The target is an FHA domain-containing protein from unclassified Acidobacteriota: MMVECPQCGTADLLDEESFGGRSKLQVECTKCGHLYLARAAVPLEEPAGGAKKPKEIRHTGLTTVVEIRTRLPEGKKVALVVMKGPARGTVLPITKPEVILGRVDADLVIPDTQISGKHCTLEIRDTAAILRDLGSTNGIFVGAEQVKTARLEHLSEFRIGATTLMFTVTDAE

The starting design is an 82-residue minibinder: GEEEEEEEEEEEFFYRKIFLDAMLMRFKRLIREGLYSRSEYQFYRRVFKNAIKQARRAKRYALAEYFKEEYEKFKRFIREAQ

In silico complex, binder last:
């Protein structure tokens, strides 16, 4: 069935079997990372087959179907490493599954005058993360491209203001 | 107390290790993309040398040797990339 992200409008295919007998399934947009509820196209309610617990996540080829798990990875340390900018050389540990990055009154404070007070959020999804712009003045850049959202993996880089950051996931040993 | 200072020192060295690893991975990427610069190399070289000195001053000799080995890998990578 076809699903459409309510945030960015990206259309993807979702395998009906992914619902596991449920009428709704939470999915992650492959482009912007927005979590939203997808509804089964034509659910028939059966009086004898009660809903079961969600089944394991299955790939449909075009969209990743996941259980919603905003969480820090077990046995690993998640951090942002400042690679360029006024705070170059700083390591910013991420100890909460969702953090706000900004110049002031943020979970991770970066002393860069080109960064908005509350500039963006970073939501940790095990070993990956979703970066979202909070209406910042100067935006978020991945390479030369300004983006409103980005999916980050180990060693992904992004820039806010004059500061270049690298997302890292390291074994805690 | 002494336990708090030792724990903070261990955490500081752990984050310095993270930074050094990130620098090495970034530098490898810059070389592959043709964005290598001498100023980046000199910065990374100073960071490695300072990390080795700080570990030795703290009498963390195994850690100092780890940083030295990483620095030698960094230098070897540069020679082989040219």
């Amino acid at each position: 069935m076809m699903v459409e992200c309510p945030q960015c409008g990206t259309a993807d295919l979702l395998d009906e079997e992914s619902f596991g007998g449920r009428s709704k399934l939470q999915v992650e947009c492959t482009k912007c990372g927005h979590l939203y509820l997808a509804r089964a196209a034509v659910p028939l309610e059966e009086p004898a087959g009660g809903a079961k617990k969600p089944k394991e996540i299955r790939h449909t080829g075009l969209t990743t179907v996941v259980e919603i798990r905003t969480r820090l990875p077990e046995g690993k340390k998640v951090a942002l490493v400042v690679m360029k900018g006024p705070a170059r050389g700083t390591v910013l540990p991420i100890t909460k599954p969702e953090v706000i990055l900004g110049r002031v009154d943020a979970d991770l404070v970066i002393p860069d005058t080109q960064i908005s007070g509350k500039h963006c959020t970073l939501e940790i999804r095990d070993t990956a993360a979703i970066l979202r712009d909070l209406g910042s003045t100067n935006g978020i850049f991945v390479g030369a491209e300004q983006v409103k959202t980005a999916r980050l993996e180990h060693l992904s880089e992004f820039r806010i203001g004059a500061t270049t950051l690298m997302f890292t996931v390291t074994d805690a040993e | 107390g002494e336990e708090e200072e030792e724990e903070e020192e261990e955490e500081e060295f752990f984050y310095r290790k993270i930074f050094l690893d990130a620098m090495l991975m970034r530098f490898k990427r810059l070389i592959r993309e043709g964005l290598y610069s001498r100023s980046e190399y000199q910065f990374y070289r100073r960071v490695f040398k300072n990390a080795i000195k700080q570990a030795r001053r703290a009498k963390r000799y195994a850690l100092a040797e780890y940083f030295k080995e990483e620095y030698e890998k960094f230098k070897r990578f540069i020679r082989e990339a040219q």

The site lies mostly on the target's strands. From the binder's first helix, Phe14, Tyr15, Ile18, Phe19, Ala22, Met23 and Met25 cover a largely hydrophobic surface that includes target Val81, Met83, Val91, Pro93 and Leu155. At its charged edge, binder Arg26 and Arg29 form salt bridges with target Glu157, while Glu40 and Phe43 of the second helix reach target Lys84 and Arg88, respectively. All structures and outcomes here come from computation, not laboratory measurement. Each variant is made from, and compared with, the best design so far, termed the baseline.

Taken together, the mutations F14W/Y15W/R26L appear to disfavor predicted binding strongly. In the baseline, Phe14 lies against target Lys77, Tyr15 covers target Val91 and Pro93, and Arg26 spans target Met83, Lys84, Glu157 and Met166. The variant cannot be placed reliably on the target. Leucine cannot keep the salt bridge and the tryptophans may be too bulky, but these effects cannot be separated.

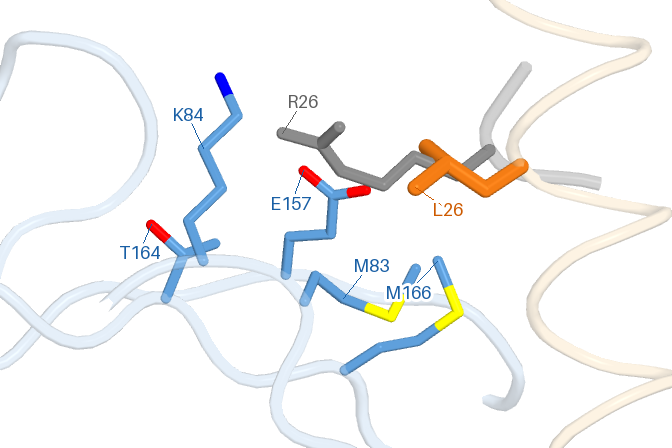
R26L is shown near target Met83, Lys84 and Glu157, with the old side chain gray, the new one orange and target residues blue. These views use one predicted model apiece and draw its polar contacts as dashes; the text goes by what most predictions agree on, which may be fewer bonds.

Introducing R26L/R29H into the binder greatly decreases its predicted affinity. Both arginines that pair with target Glu157 are replaced, and no dependable binding geometry emerges. Leucine is nonpolar and histidine is shorter than arginine and mostly neutral, so the glutamate is plausibly left without a partner.

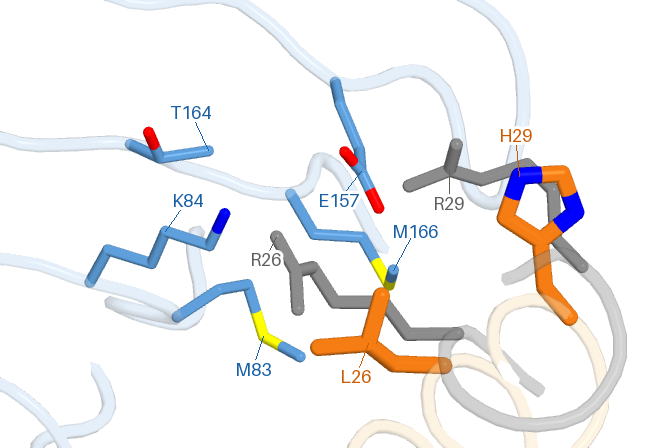
R26L/R29H is shown with target Met83, Lys84, Glu157 and Met166.

F19M/E40A/Y44R is predicted to weaken binding to the target. It removes the ring that covers target Val81, Gly89 and Val91, the carboxylate paired with target Lys84, and a tyrosine that grazes target Met83. The new contacts are uncertain, so the loss cannot be assigned to one mutation. The starting design remains the baseline.

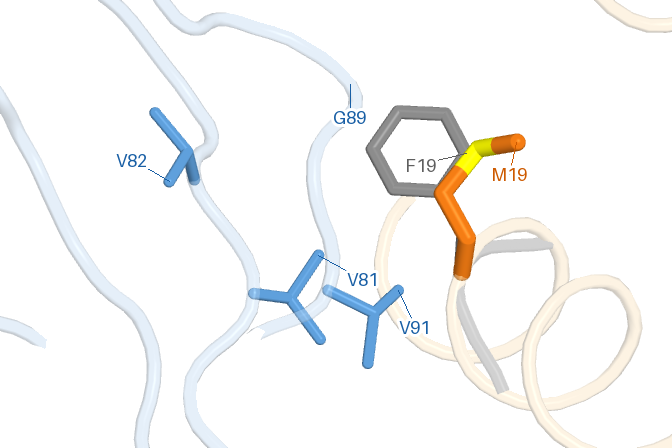
F19M is shown with target Val81, Gly89 and Val91.

M25V, compared with the baseline, is predicted to enhance affinity. Met25 contacts target Leu155, whereas Val25 meets both Leu155 and Met166. The binder also shifts: its Arg29 gains a hydrogen bond to the Leu155 backbone, and its Arg26 stops packing against target Lys84 and Glu157. The compact, branched side chain may let the helix settle more favorably on this hydrophobic patch. M25V is carried forward.

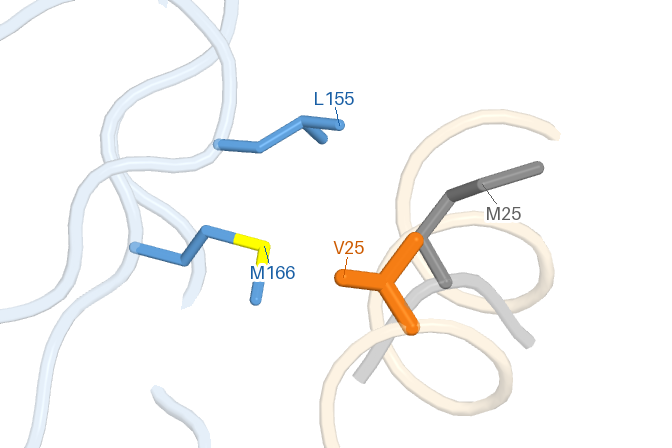
M25V is shown with target Leu155 and Met166.

Following F19Q/A22M/R29Y, the modelled complex is much less stable. Its arrangement is unresolved, but the baseline suggests several liabilities. Glutamine puts a polar group where Phe19 covers the target's valines, methionine needs more room than Ala22 occupies against target Val81 and Met83, and tyrosine cannot reproduce the salt bridge from Arg29 to target Glu157.

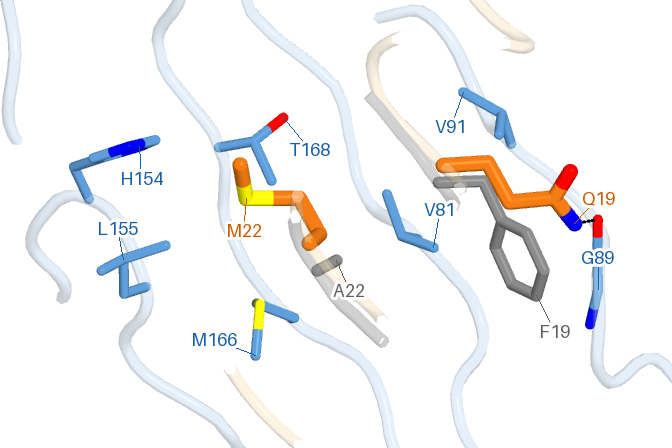
F19Q/A22M is shown with target Val81, Val91, Leu155 and Met166.

As a pair, Y15L/E40Q appears to disfavor binding in the prediction. Leu15 retains the tyrosine's contacts with target Val91 and Pro93, although the binder moves. Glu40 only brushes target Lys84 in this baseline, and Gln40 has no persistent partner. A flat ring may suit the valine and proline better than leucine does, but the contacts do not settle the cause.

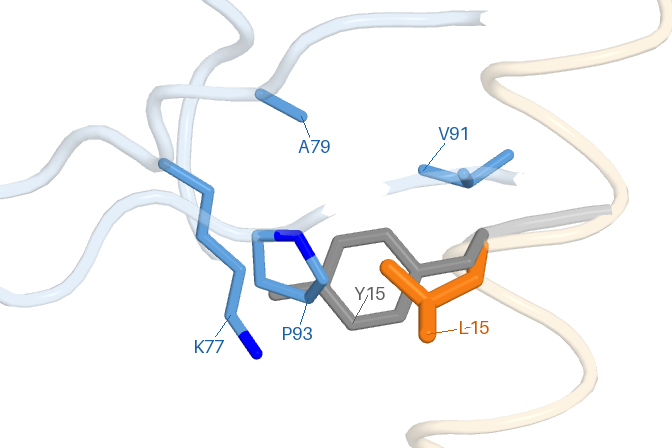
Y15L is shown with target Val91 and Pro93.

Introducing A22Y/R29V/F43M sharply lowers the computed affinity. No reliable placement is found. Tyrosine probably crowds the space that Ala22 fills beside target Val81 and Met83, while valine can neither pair with target Glu157 nor offer a side-chain hydrogen bond to target Leu155. The ring lying against target Arg88 is also removed, and any of these changes could contribute.

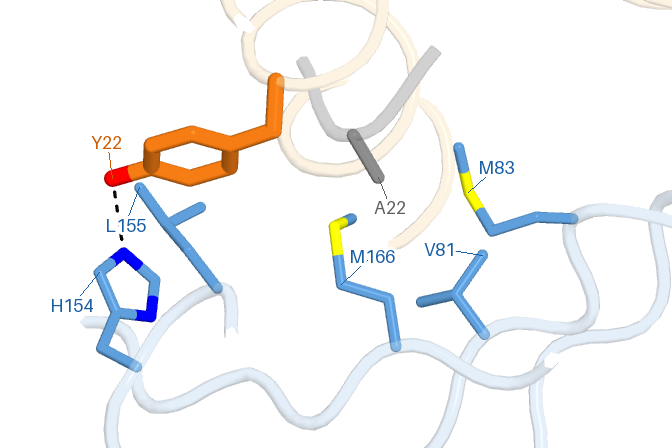
A22Y is shown with target Val81, Met83, Leu155 and Met166.

E7R/E8R/F43Y is expected to strengthen binding. Tyr43 rests against target Arg88 as Phe43 does, and binder Glu40 gains a salt bridge to that arginine. Positions 7 and 8 make no lasting target contact before or after mutation. A more polar ring may suit Arg88, or the charge reversals may act indirectly, through helix stability or longer-range electrostatics. No mutation is isolated, and all three enter the baseline.

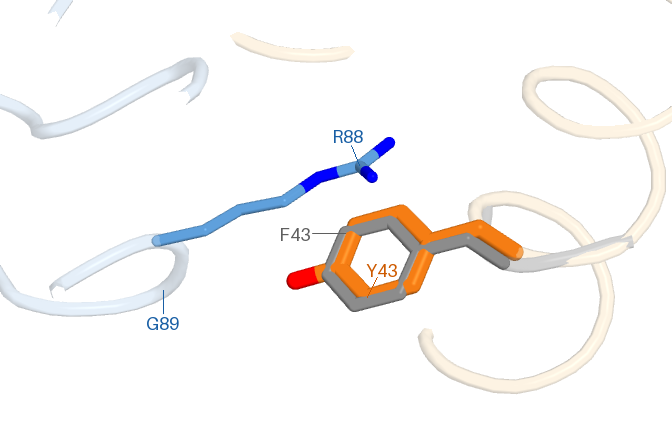
F43Y is shown with target Arg88 and Gly89.

Relative to that baseline, M23S/R26Y is predicted to enhance affinity. Tyr26 gives up the arginine's salt bridge but packs against target Met83 and Glu157, and no longer places a positive charge near target Lys84. Ser23, like the methionine in this baseline, only skims Met83. Binder Tyr44 now lies against Met83 and hydrogen bonds to its backbone, while Arg29 gains packing with Glu157 and loses its hydrogen bond to target Leu155. Reduced repulsion and a closer fit of the second helix plausibly outweigh the losses. Both mutations are retained.

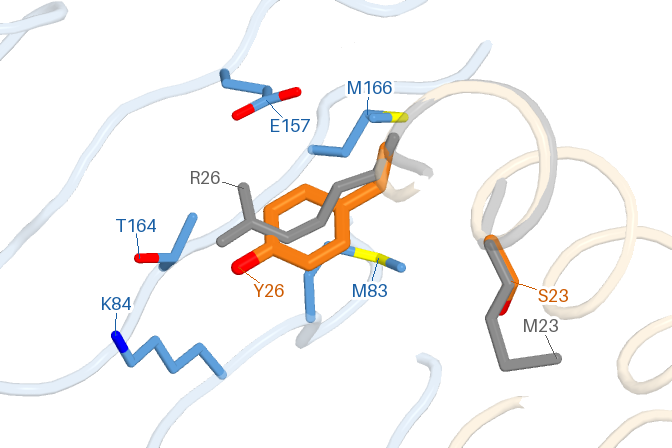
M23S/R26Y is shown with target Met83, Lys84 and Glu157.

Following S39G, the predicted complex is about equally stable. Neither serine nor glycine engages the target consistently from this position in the second helix, which fits the neutral outcome. The baseline keeps Ser39.

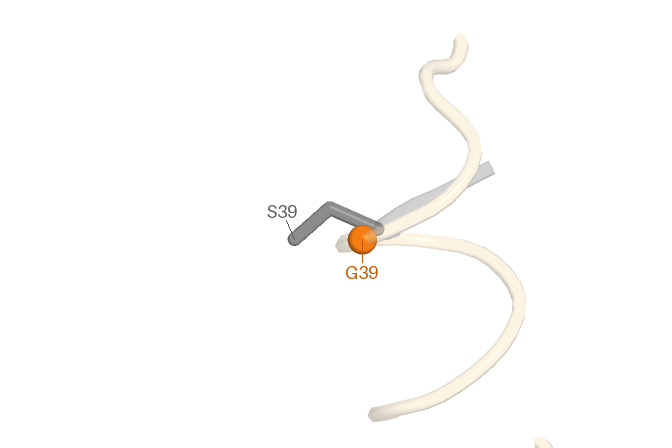
S39G is shown, with no target residue close enough to be drawn.

In combination, A22M/Y26F appears to disfavor modelled binding strongly. Met22 keeps contact with target Val81, leaves Met83 and extends to Leu155, Met166 and Thr168. Phe26 adds target Lys84 and Met166 to the tyrosine's partners. Elsewhere, however, binder Phe14 loses target Thr170 and binder Val25 loses Met166. The larger residue at position 22 may disturb the seating of the helix, consistent with the earlier variants that enlarge it, although loss of the Tyr26 hydroxyl may also matter.

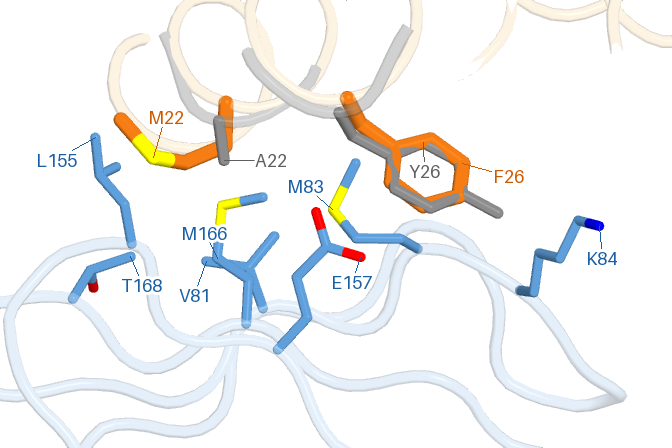
A22M/Y26F is shown with target Val81, Met83, Leu155, Glu157 and Met166.

Introducing Y15F/V25L/E40P greatly decreases the expected affinity. Phe15 still covers target Val91 and Pro93, but Leu25 keeps only target Leu155, giving up the valine's contact with Met166. Position 40 is marginal to the interface with either residue. These modest contact changes hardly explain so large a loss. Proline, which lacks a backbone amide hydrogen, may additionally destabilize the second helix.

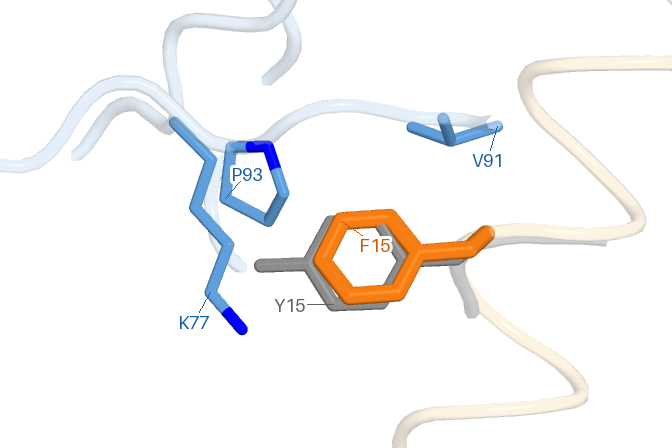
Y15F is shown with target Lys77, Val91 and Pro93.

F14Y/I18V leaves predicted binding essentially unchanged. Tyr14 stays against target Lys77 and Ala172, and exchanges packing against Thr170 for hydrogen bonds to that residue and the backbone of target Asp171. Val18 preserves the isoleucine's contacts with target Thr168 and Thr170. The new bonds may merely repay the cost of removing water from the hydroxyl, or the two mutations may offset each other. Neither is adopted.

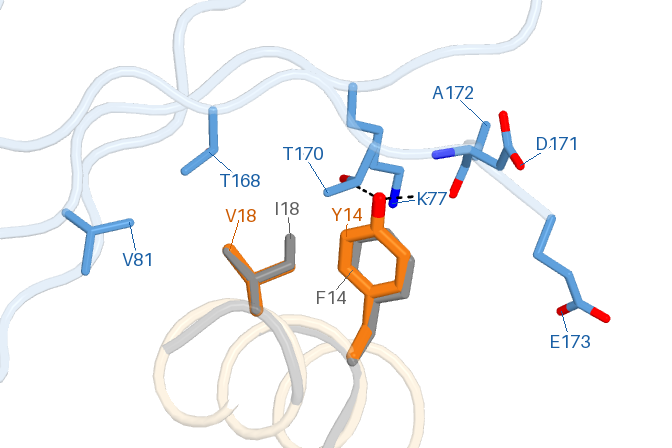
F14Y/I18V is shown with target Lys77, Thr168, Thr170, Asp171 and Ala172.

E11K, compared with the baseline, is predicted to preserve affinity. Neither side chain has a steady partner on the target, which probably explains why the charge reversal is tolerated. Glu11 is kept.

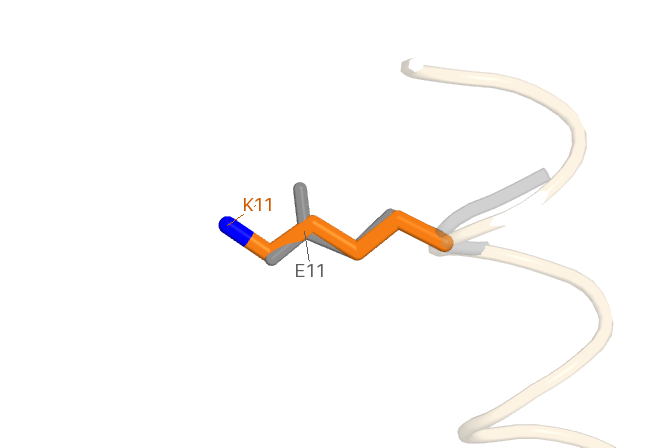
E11K is shown, with no target residue near enough to appear.

Following F14L/S23R/Y43H, the computed complex is far less stable. Leu14 holds target Lys77 but loses the phenylalanine's contacts with Thr170 and Ala172. Arg23, unlike the serine, packs against target Met83 and hydrogen bonds to its backbone, yet it brings positive charge close to target Arg88. His43 remains against Arg88, while binder Tyr44 loses its packing with Met83. Repulsion and lost coverage together may outweigh the new hydrogen bond.

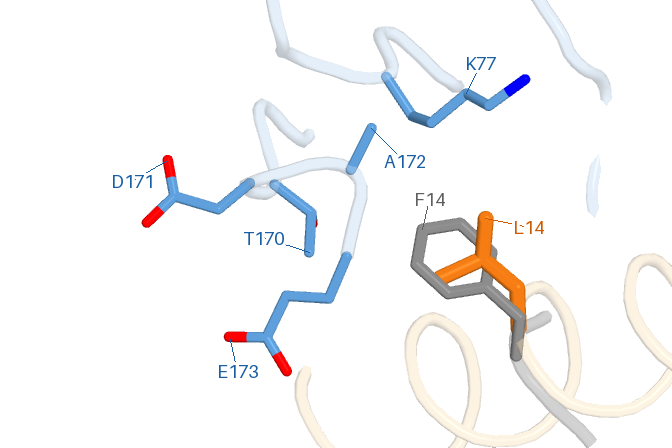
F14L is shown with target Lys77, Thr170 and Ala172.

Taken as a set, F14Y/Y15F/Y26W appears to disfavor predicted binding. Tyr14 hydrogen bonds to target Thr170 but leaves Ala172, and Phe15 keeps the existing partners. Trp26 reaches beyond target Met83 and Glu157 to Lys84 and Thr164. Meanwhile, binder Ile18, Phe19 and Tyr44 lose packing with target Thr170, Val91 and Met83, respectively. The larger indole may loosen the fit elsewhere, though its effect is not isolated. The baseline stands.

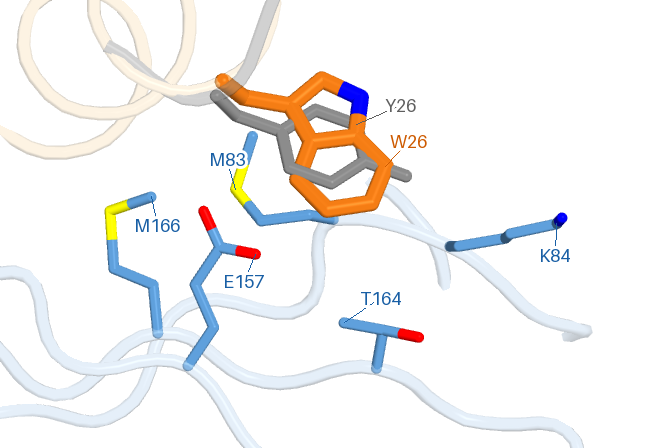
Y26W is shown with target Met83, Lys84, Glu157 and Thr164.

The best design overall carries E7R/E8R/M23S/M25V/R26Y/F43Y and is predicted to bind far better than the starting design, through a confidently modelled interface: GEEEEERREEEEFFYRKIFLDASLVYFKRLIREGLYSRSEYQYYRRVFKNAIKQARRAKRYALAEYFKEEYEKFKRFIREAQ

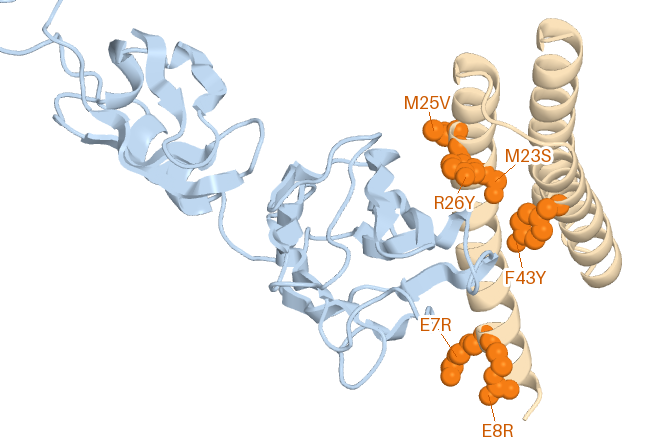
The whole final complex is shown with the target pale blue, the binder pale orange and the side chains that differ from the start as orange spheres.

For this target, the predictions favor a helix whose hydrophobic face fits closely along the strands. Aromatic rings at binder positions 14, 15 and 19 cover the region around target Lys77, Pro93, Val91 and Val81, and a branched aliphatic residue at 18 meets target Thr168 and Thr170. Compact residues suit the middle of the helix: alanine at 22, serine at 23 and valine at 25, of which only the valine is supported by a single mutation. At the charged edge, the favored arrangement sets binder Tyr26 against target Met83 and Glu157 and pairs binder Arg29 with that glutamate, while Tyr43 and Tyr44 of the second helix engage target Arg88 and Met83.

The features to avoid, all inferred from combined mutations, are bulk at position 22, loss of the rings at 14, 15 or 19, loss of Arg29, leucine or tryptophan at 26, proline in the second helix, and positive charge beside target Lys84 or Arg88. The predictions favor preserving the fit across both helices over adding contacts at one position at the expense of its neighbors.